# Minibinder substitutions against a Klebsiella pneumoniae lipoprotein

The target is a lipoprotein from Klebsiella pneumoniae.

Target sequence: MKYQEMKLYFDKNKGLKSVFVSADVDSSQQAYKVDDGREALALYNEEVKVLDREYGPATIKEEFIAEKGKFYQSLSACIAKQQEWYNKRLDLNKITNCSTWQRTYKKGRVTVLLYIEPRQVSKHYIYK

Starting binder sequence: MSSSGAVELDDEDVERLDLAVDLLDYVAENRASGSIDSEAAYRIKRQAYNLIWIVPRRARERAARQ

Backbone model:
Amino acid sequence: MKYQEMKLYFDKNKGLKSVFVSADVDSSQQAYKVDDGREALALYNEEVKVLDREYGPATIKEEFIAEKGKFYQSLSACIAKQQEWYNKRLDLNKITNCSTWQRTYKKGRVTVLLYIEPRQVSKHYIYK
Amino acid sequence: MSSSGAVELDDEDVERLDLAVDLLDYVAENRASGSIDSEAAYRIKRQAYNLIWIVPRRARERAARQ
Repeated sequence: MKYQEMKLYFDKNKGLKSVFVSADVDSSQQAYKVDDGREALALYNEEVKVLDREYGPATIKEEFIAEKGKFYQSLSACIAKQQEWYNKRLDLNKITNCSTWQRTYKKGRVTVLLYIEPRQVSKHYIYK
Repeated sequence: MSSSGAVELDDEDVERLDLAVDLLDYVAENRASGSIDSEAAYRIKRQAYNLIWIVPRRARERAARQ
């Protein structure tokens, strides 16, 4: 797999502020039928090894899927709930069941967010 | 008069909330300066809200474990 997107964000006075990198996982009939997140998790776990080496252990791990056996569906449902909350009022109890798969790393002025969106693994480097 | 329904937070909950605040502050600052676009802001805000939304769930799970 290779990254399909890279975006760099600059401040003219302070320099590099953020780097966003993402990689799509290939969709297969089996990945939709089983919905165990195997392709995303494989790439995510490879990135965890790299980040653990470079930044040390993640400071925060939130690896939770609300409905077992529905990995991508659960992540998609969470994104839909977030959009509904952002645009409309939503009961807090509905958002407390949101599925997430993410780790955060900190070293010096750098924060790295590694996370899975449905069928995409993303990294966001944030420079303070 | 006191709130008997208050959710107890552990150190990990506080870490998640601290990070969420840091991310939202970062977005606010860099949106105002124009250093990030609306797409980057949305992505970072979503991660911050994930951290906030998880805290009550974690607290309920601790309470249920007894």

Every structure and binding outcome described here comes from computational prediction, not from measurement.

## Y49->W

Y49->W, in helix 2 of the starting binder, is predicted to be neutral. The tyrosine rests against target W85, and the larger tryptophan keeps that contact while also reaching target Q82 and Y86. The extra aromatic surface brings no evident gain, so the starting sequence remains the working design.

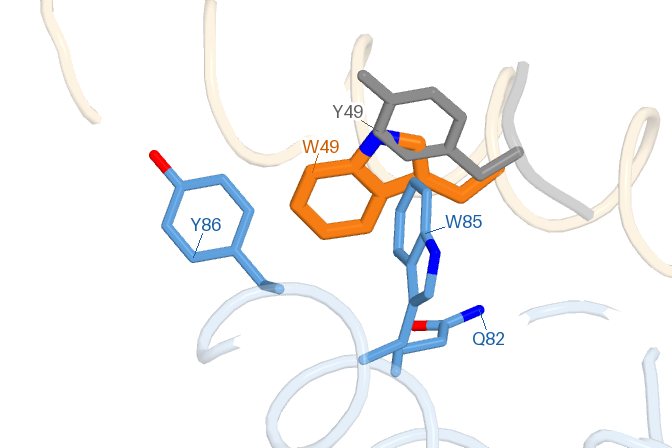
Y49->W beside target Q82, W85 and Y86, with the old side chain in gray, the new one in orange and target residues in blue. In every panel, a dashed line is a polar contact in that particular model; the text counts only contacts that most of the models share.

## Y42->M, I54->L and R60->A

This triple mutant in helix 2 is expected to be a much weaker binder. In the working design, I54 lies against target E62, while Y42 and R60 only graze target Q83 and T96, respectively. The mutant cannot be placed reliably on the target. Such modest original contacts do not explain so large a loss, and no single substitution can be blamed. None is kept.

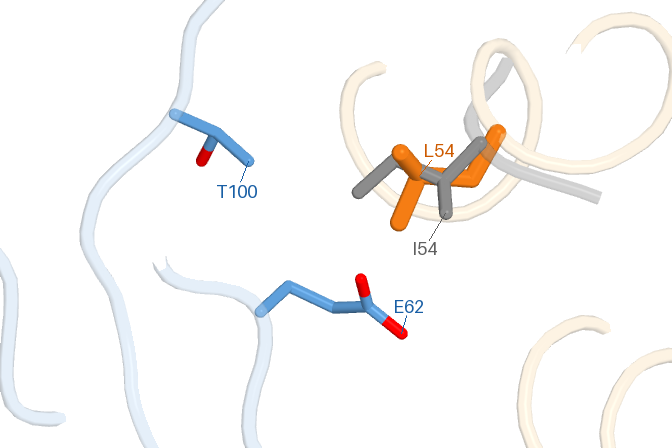
I54->L with target E62 and T100.

## S2->L, Y49->R and W53->P

Together, these substitutions are predicted to be deleterious. The binder adopts a different pose, in which its L2, replacing a loop serine with no stable contact, lies along target residues Y3 to M6. Binder R49 leaves target W85 for Q102 and L113, hydrogen bonding to the glutamine.

Binder W53 had nestled among target Q82, W85, I95 and C98, whereas the proline makes no lasting contact. Losing that ring and putting proline into helix 2 are plausible causes, though neither is tested alone. The working design is unchanged.

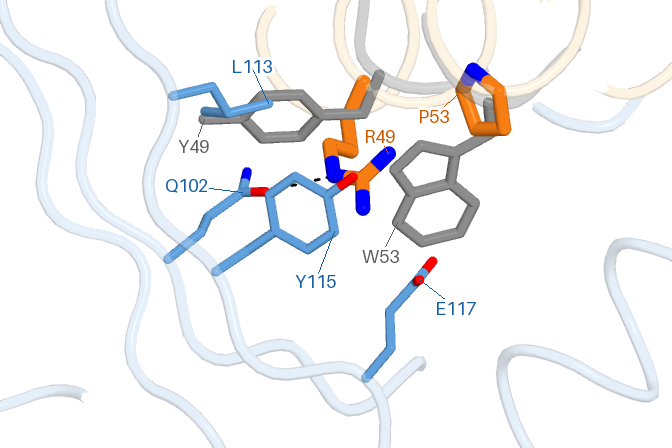
W53->P and Y49->R with target Q102, L113, Y115 and E117, the old binder superimposed on the new pose.

## R16->E

Reversing this charge in helix 1 is expected to give a weaker binder. The arginine lies over target I60 and E62, forming a salt bridge with E62 and a hydrogen bond to the backbone of target K61. Glutamate covers the same residues but loses both polar interactions and puts a negative charge beside E62. Binder E12 also ends up near that carboxylate, and binder R57 loses its salt bridge to it. Repulsion is a likely cause, and R16 stays.

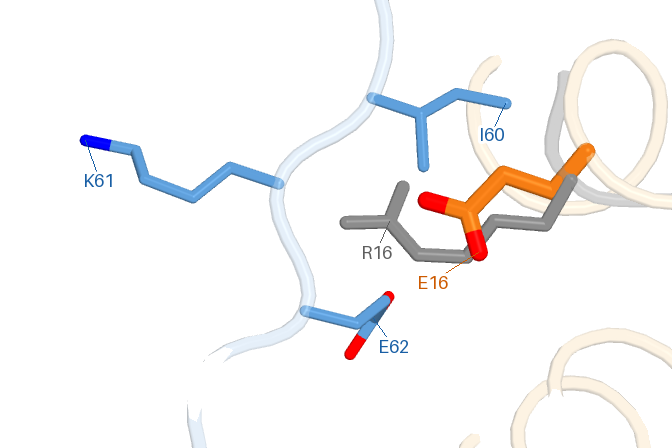
R16->E with target I60, K61 and E62.

## I44->R

The prediction for I44->R in helix 2 is deleterious. Isoleucine sits against target H124 and I126, while arginine gives these up for a salt bridge with target E117. The pose shifts, and binder Y26 loses both target I126 and its hydrogen bond to the backbone of target K17. The ion pair apparently cannot make up for the disturbed hydrophobic packing, so I44 is retained.

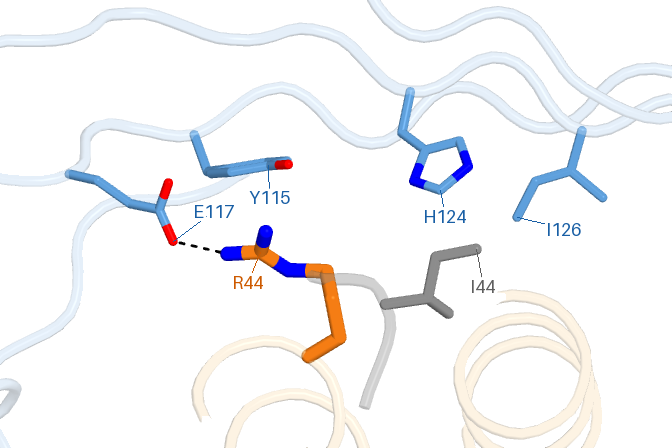
I44->R with target Y115, E117, H124 and I126.

## L23->Y

The L23->Y mutant in helix 1 is expected to be a weaker binder. Leucine contacts target L113, and tyrosine extends this to target T111 and I126. Elsewhere, however, binder L19 moves from target T104 to K106, and binder W53 loses target Q82 and W85. The bulkier ring may alter how both helices sit, at a cost greater than its local gain. L23 stays.

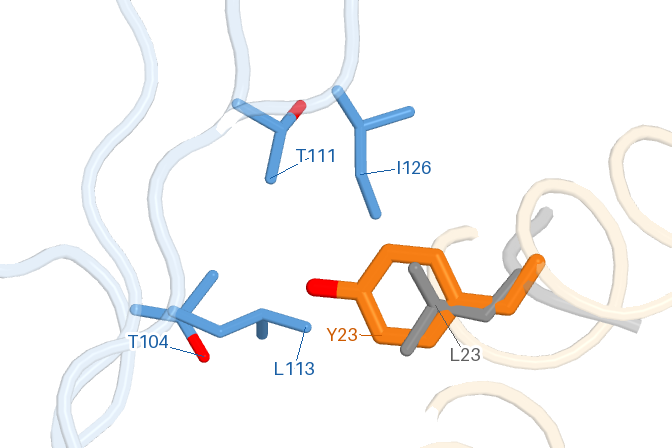
L23->Y with target T104, T111, L113 and I126.

## R57->M

R57->M in helix 2 is predicted to be neutral. The arginine forms a salt bridge with target E62 and leans on target F64, whereas methionine finds no consistent partner. Other contacts rearrange, including a new hydrogen bond between binder Q47 and target Q102. The salt bridge seems dispensable, perhaps because binder R16 also pairs with E62. The substitution is not adopted.

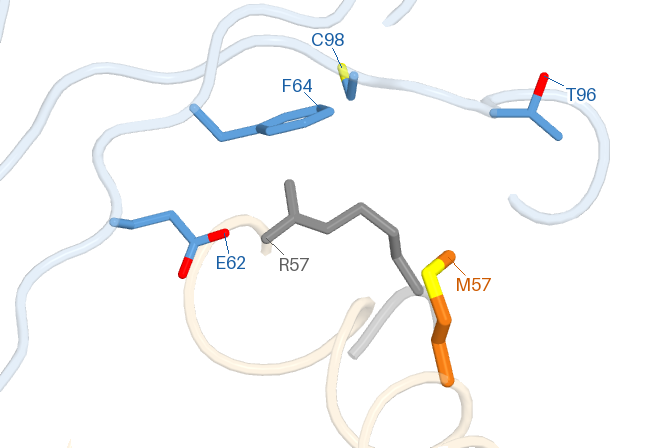
R57->M with target E62, F64, T96 and C98.

## E39->D

Shortening this acidic side chain in helix 2 is expected to leave binding about the same. Both residues form a salt bridge with target K7, and aspartate also avoids the glutamate's close approach to target E5. Relieving that like-charge pairing seems to matter little, and the working design keeps E39.

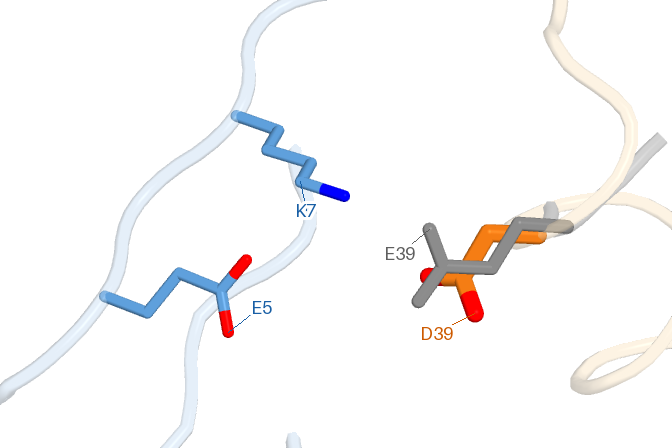
E39->D with target E5 and K7.

## E39->Q, I44->M and W53->D

This combination in helix 2 is predicted to be strongly deleterious. No trustworthy binding arrangement emerges. The substitutions remove the charge that pairs with target K7, replace the branched side chain against target H124 and I126, and swap the ring beside target W85 and I95 for a carboxylate. An acid seems poorly suited to that largely nonpolar site, but the individual effects cannot be separated. All are discarded.

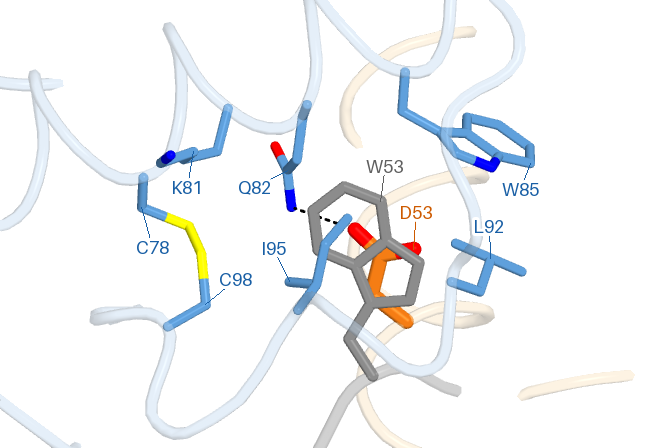
W53->D with target C78, K81, Q82, W85, L92, I95 and C98.

## Y26->W

With Y26->W in helix 1, the mutant is expected to be a stronger binder. Tyrosine touches target I126 and hydrogen bonds to the backbone of target K17. Tryptophan keeps I126, spreads across target K17 and S18, and hydrogen bonds to the backbone of target Y127 instead. The indole probably fits better because it covers more surface while still offering a hydrogen bond donor. Although binder D37 loses its hydrogen bond to target Y9, this mutant becomes the working design.

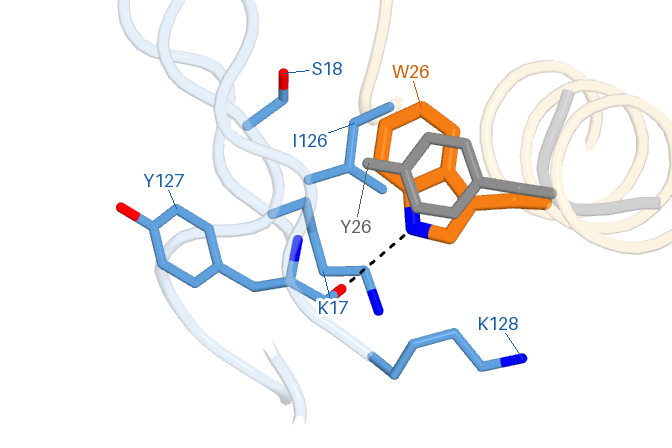
Y26->W with target K17, S18, I126, Y127 and K128.

## S38->D

Against the working design, now carrying W26, S38->D is predicted to be neutral. Neither serine nor aspartate at this helix 2 position engages the target consistently, which probably explains the tolerance. A new hydrogen bond between binder Y42 and target Q83 brings no clear benefit, and S38 stays.

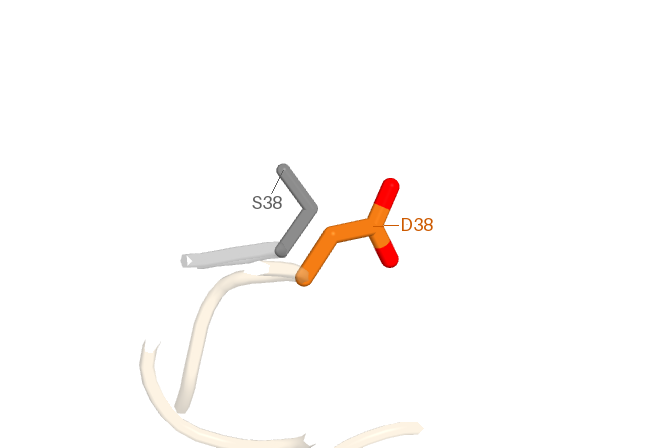
S38->D, with no target residue near enough to be shown.

## I44->Y, Q47->S and R60->H

A much weaker binder is expected from these helix 2 substitutions. Binder Y44 hydrogen bonds to target S18 and H124 but loses the isoleucine's contact with target I126. Binder S47 only brushes target Q102, L113 and Y115, where glutamine rested on the latter two. Binder H60 loses the arginine's faint contact with target T96.

In helix 1, binder L19 parts from target I60 and T104, and binder L23 from target L113. The combination seems to erode the hydrophobic center of the interface, and it is dropped.

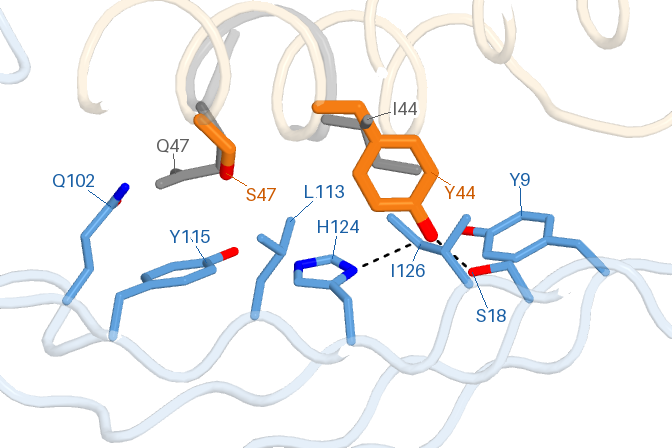
I44->Y and Q47->S with target Y9, S18, Q102, L113, Y115, H124 and I126.

## Q47->R

Q47->R in helix 2 is predicted to be beneficial. Like glutamine, arginine lies against target L113 and Y115, but it adds a salt bridge to target E117 and hydrogen bonds to target Q102, including through the backbone. Preserving the nonpolar contacts while adding polar ones may explain the gain, even though binder R57 lets go of target E62 and F64. R47 joins W26 in the working design.

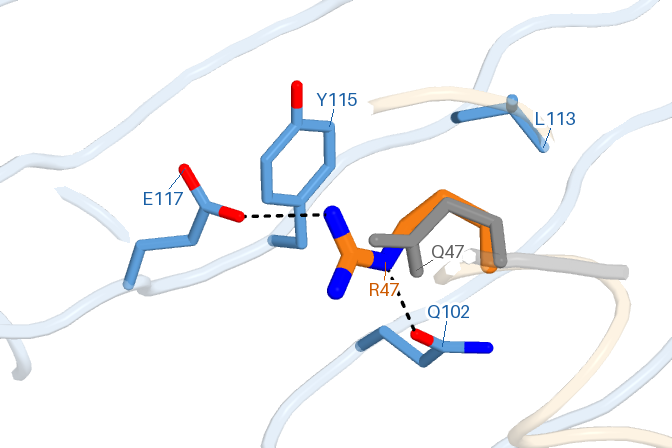
Q47->R with target Q102, L113, Y115 and E117.

## Y42->I

Little change in binding is expected from Y42->I in helix 2. The tyrosine now only skims target I79, and isoleucine makes no persistent contact, so there appears to be little to lose and nothing gained. The working design retains Y42.

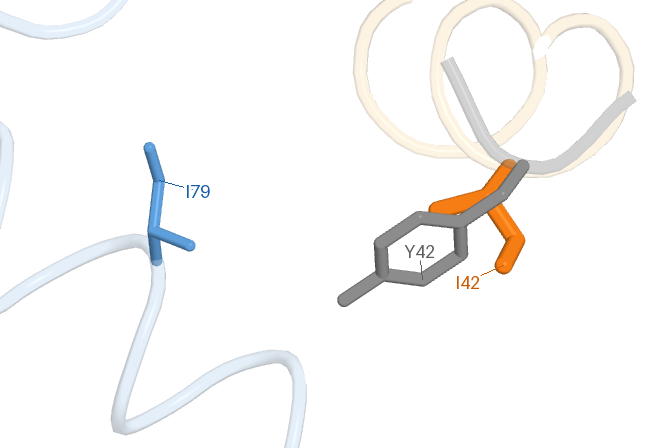
Y42->I with target I79.

## S35->Y

In the loop between the helices, S35->Y is predicted to be deleterious. Serine and tyrosine both touch and hydrogen bond to target D11, and binder Y49 even gains a contact with target Y86. The contacts do not account for the loss, though the loop may simply suit a small residue. S35 stays.

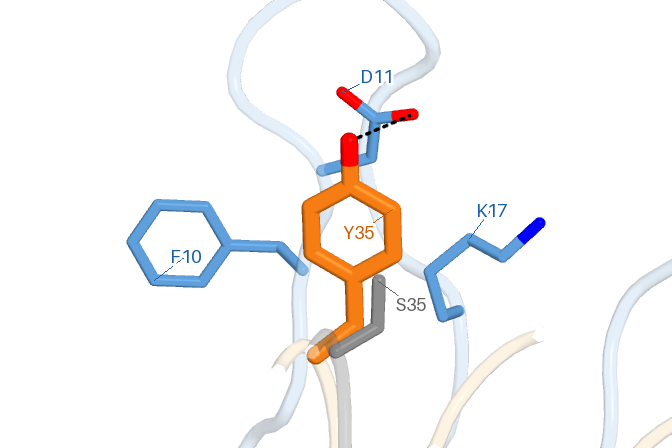
S35->Y with target F10, D11 and K17.

## D22->E

The D22->E mutant in helix 1 is expected to bind about as well as the working design. Aspartate forms salt bridges with target K106 and K128, while glutamate retains only K106. Small gains elsewhere, such as binder L19 returning to target I60, may offset this. D22 is kept.

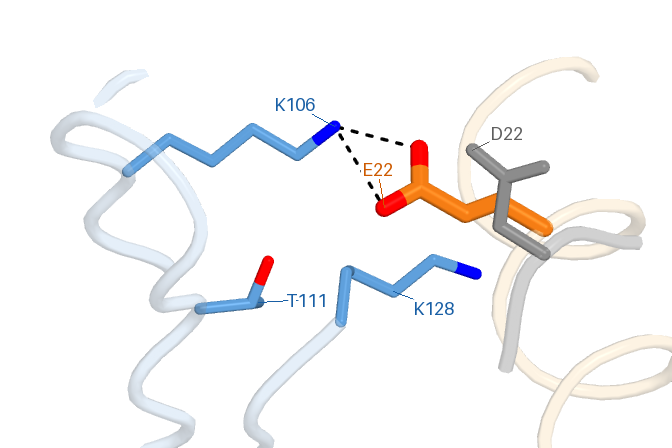
D22->E with target K106, T111 and K128.

## Y42->F, R47->V and Y49->S

These helix 2 substitutions are jointly predicted to be beneficial. Where Y42 only skimmed target I79, phenylalanine settles among target I79, Q82, Q83 and Y86. Binder V47 gives up the arginine's salt bridge to target E117 but still contacts target L113 and Y115 and keeps the backbone hydrogen bond with target Q102. Binder S49 stays against target W85, as the tyrosine did, and adds a hydrogen bond to target Q82.

Nearby, binder S38 hydrogen bonds to target Y86 and binder K45 meets target W85, while binder W53 loses target Q82 and I95. A closer fit against the target's helix may underlie the gain, but no substitution can be credited alone. All three enter the working design.

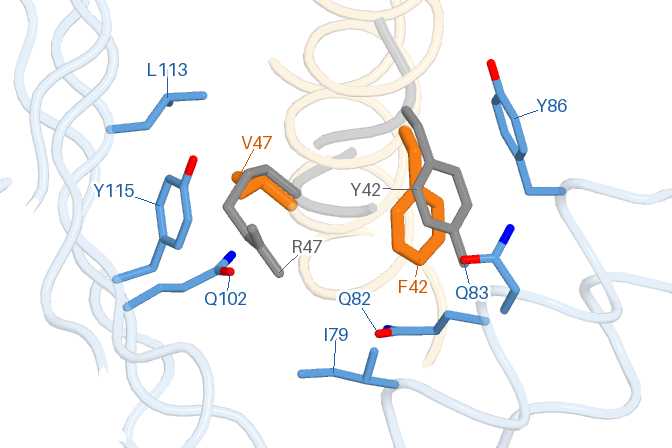
R47->V and Y42->F with target I79, Q82, Q83, Y86, Q102, L113 and Y115.

## R16->H

R16->H in helix 1 is expected to make a far weaker binder. Arginine lies over target I60 and pairs with target E62, whereas the shorter, mostly uncharged histidine holds no stable contact, and the binder takes a different pose. Together with R16->E, this suggests that the position needs both reach and positive charge. R16 is retained.

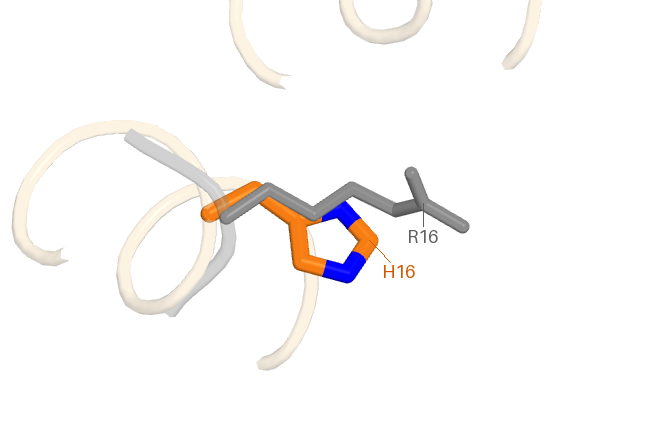
R16->H with the old binder superimposed on the new pose and no target residue near enough to be shown.

## The final design

The best design overall carries Y26->W, Y42->F, Q47->V (by way of arginine) and Y49->S. It is expected to be a much stronger binder than the starting sequence, and its interface is predicted with confidence.

Final binder sequence: MSSSGAVELDDEDVERLDLAVDLLDWVAENRASGSIDSEAAFRIKRVASNLIWIVPRRARERAARQ

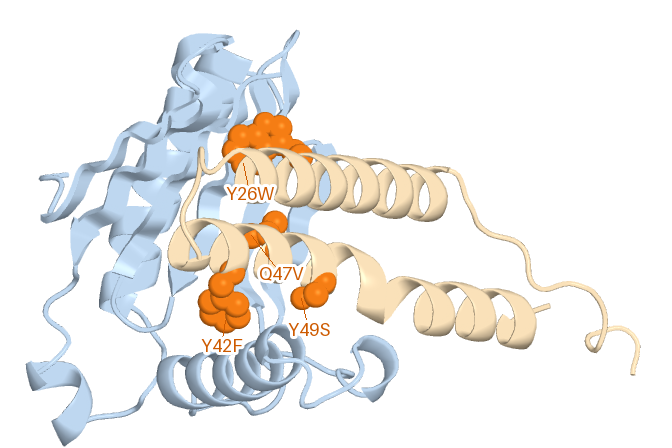
The final complex, with the target in pale blue, the binder in pale orange and side chains that differ from the start as orange spheres.

## What this target wants from a binder

On the target's strands, the predictions favor compact hydrophobic side chains, with binder L23 and I44 covering target L113, H124 and I126, and a tryptophan at binder position 26 beside target K17, S18 and I126. Binder position 47 does well when it covers target L113 and Y115 and hydrogen bonds with target Q102, either as arginine or as valine accompanied by F42 and S49. That pair faces the target's helix around Q82, W85 and Y86, while binder W53 lies against the loop at target C98.

Among the charges, the predictions most clearly favor binder R16 opposite target E62. Binder positions 22 and 39, which face target lysines, accept either acid, and the salt bridge from binder R57 appears optional.

The substitutions to avoid are glutamate or histidine at binder position 16, tyrosine at 23 or 35, and arginine at 44. Proline or aspartate at 53 is also suspect, though each appears only in combination. Throughout, a new contact is a poor guide to predicted binding if it disturbs the packing already in place.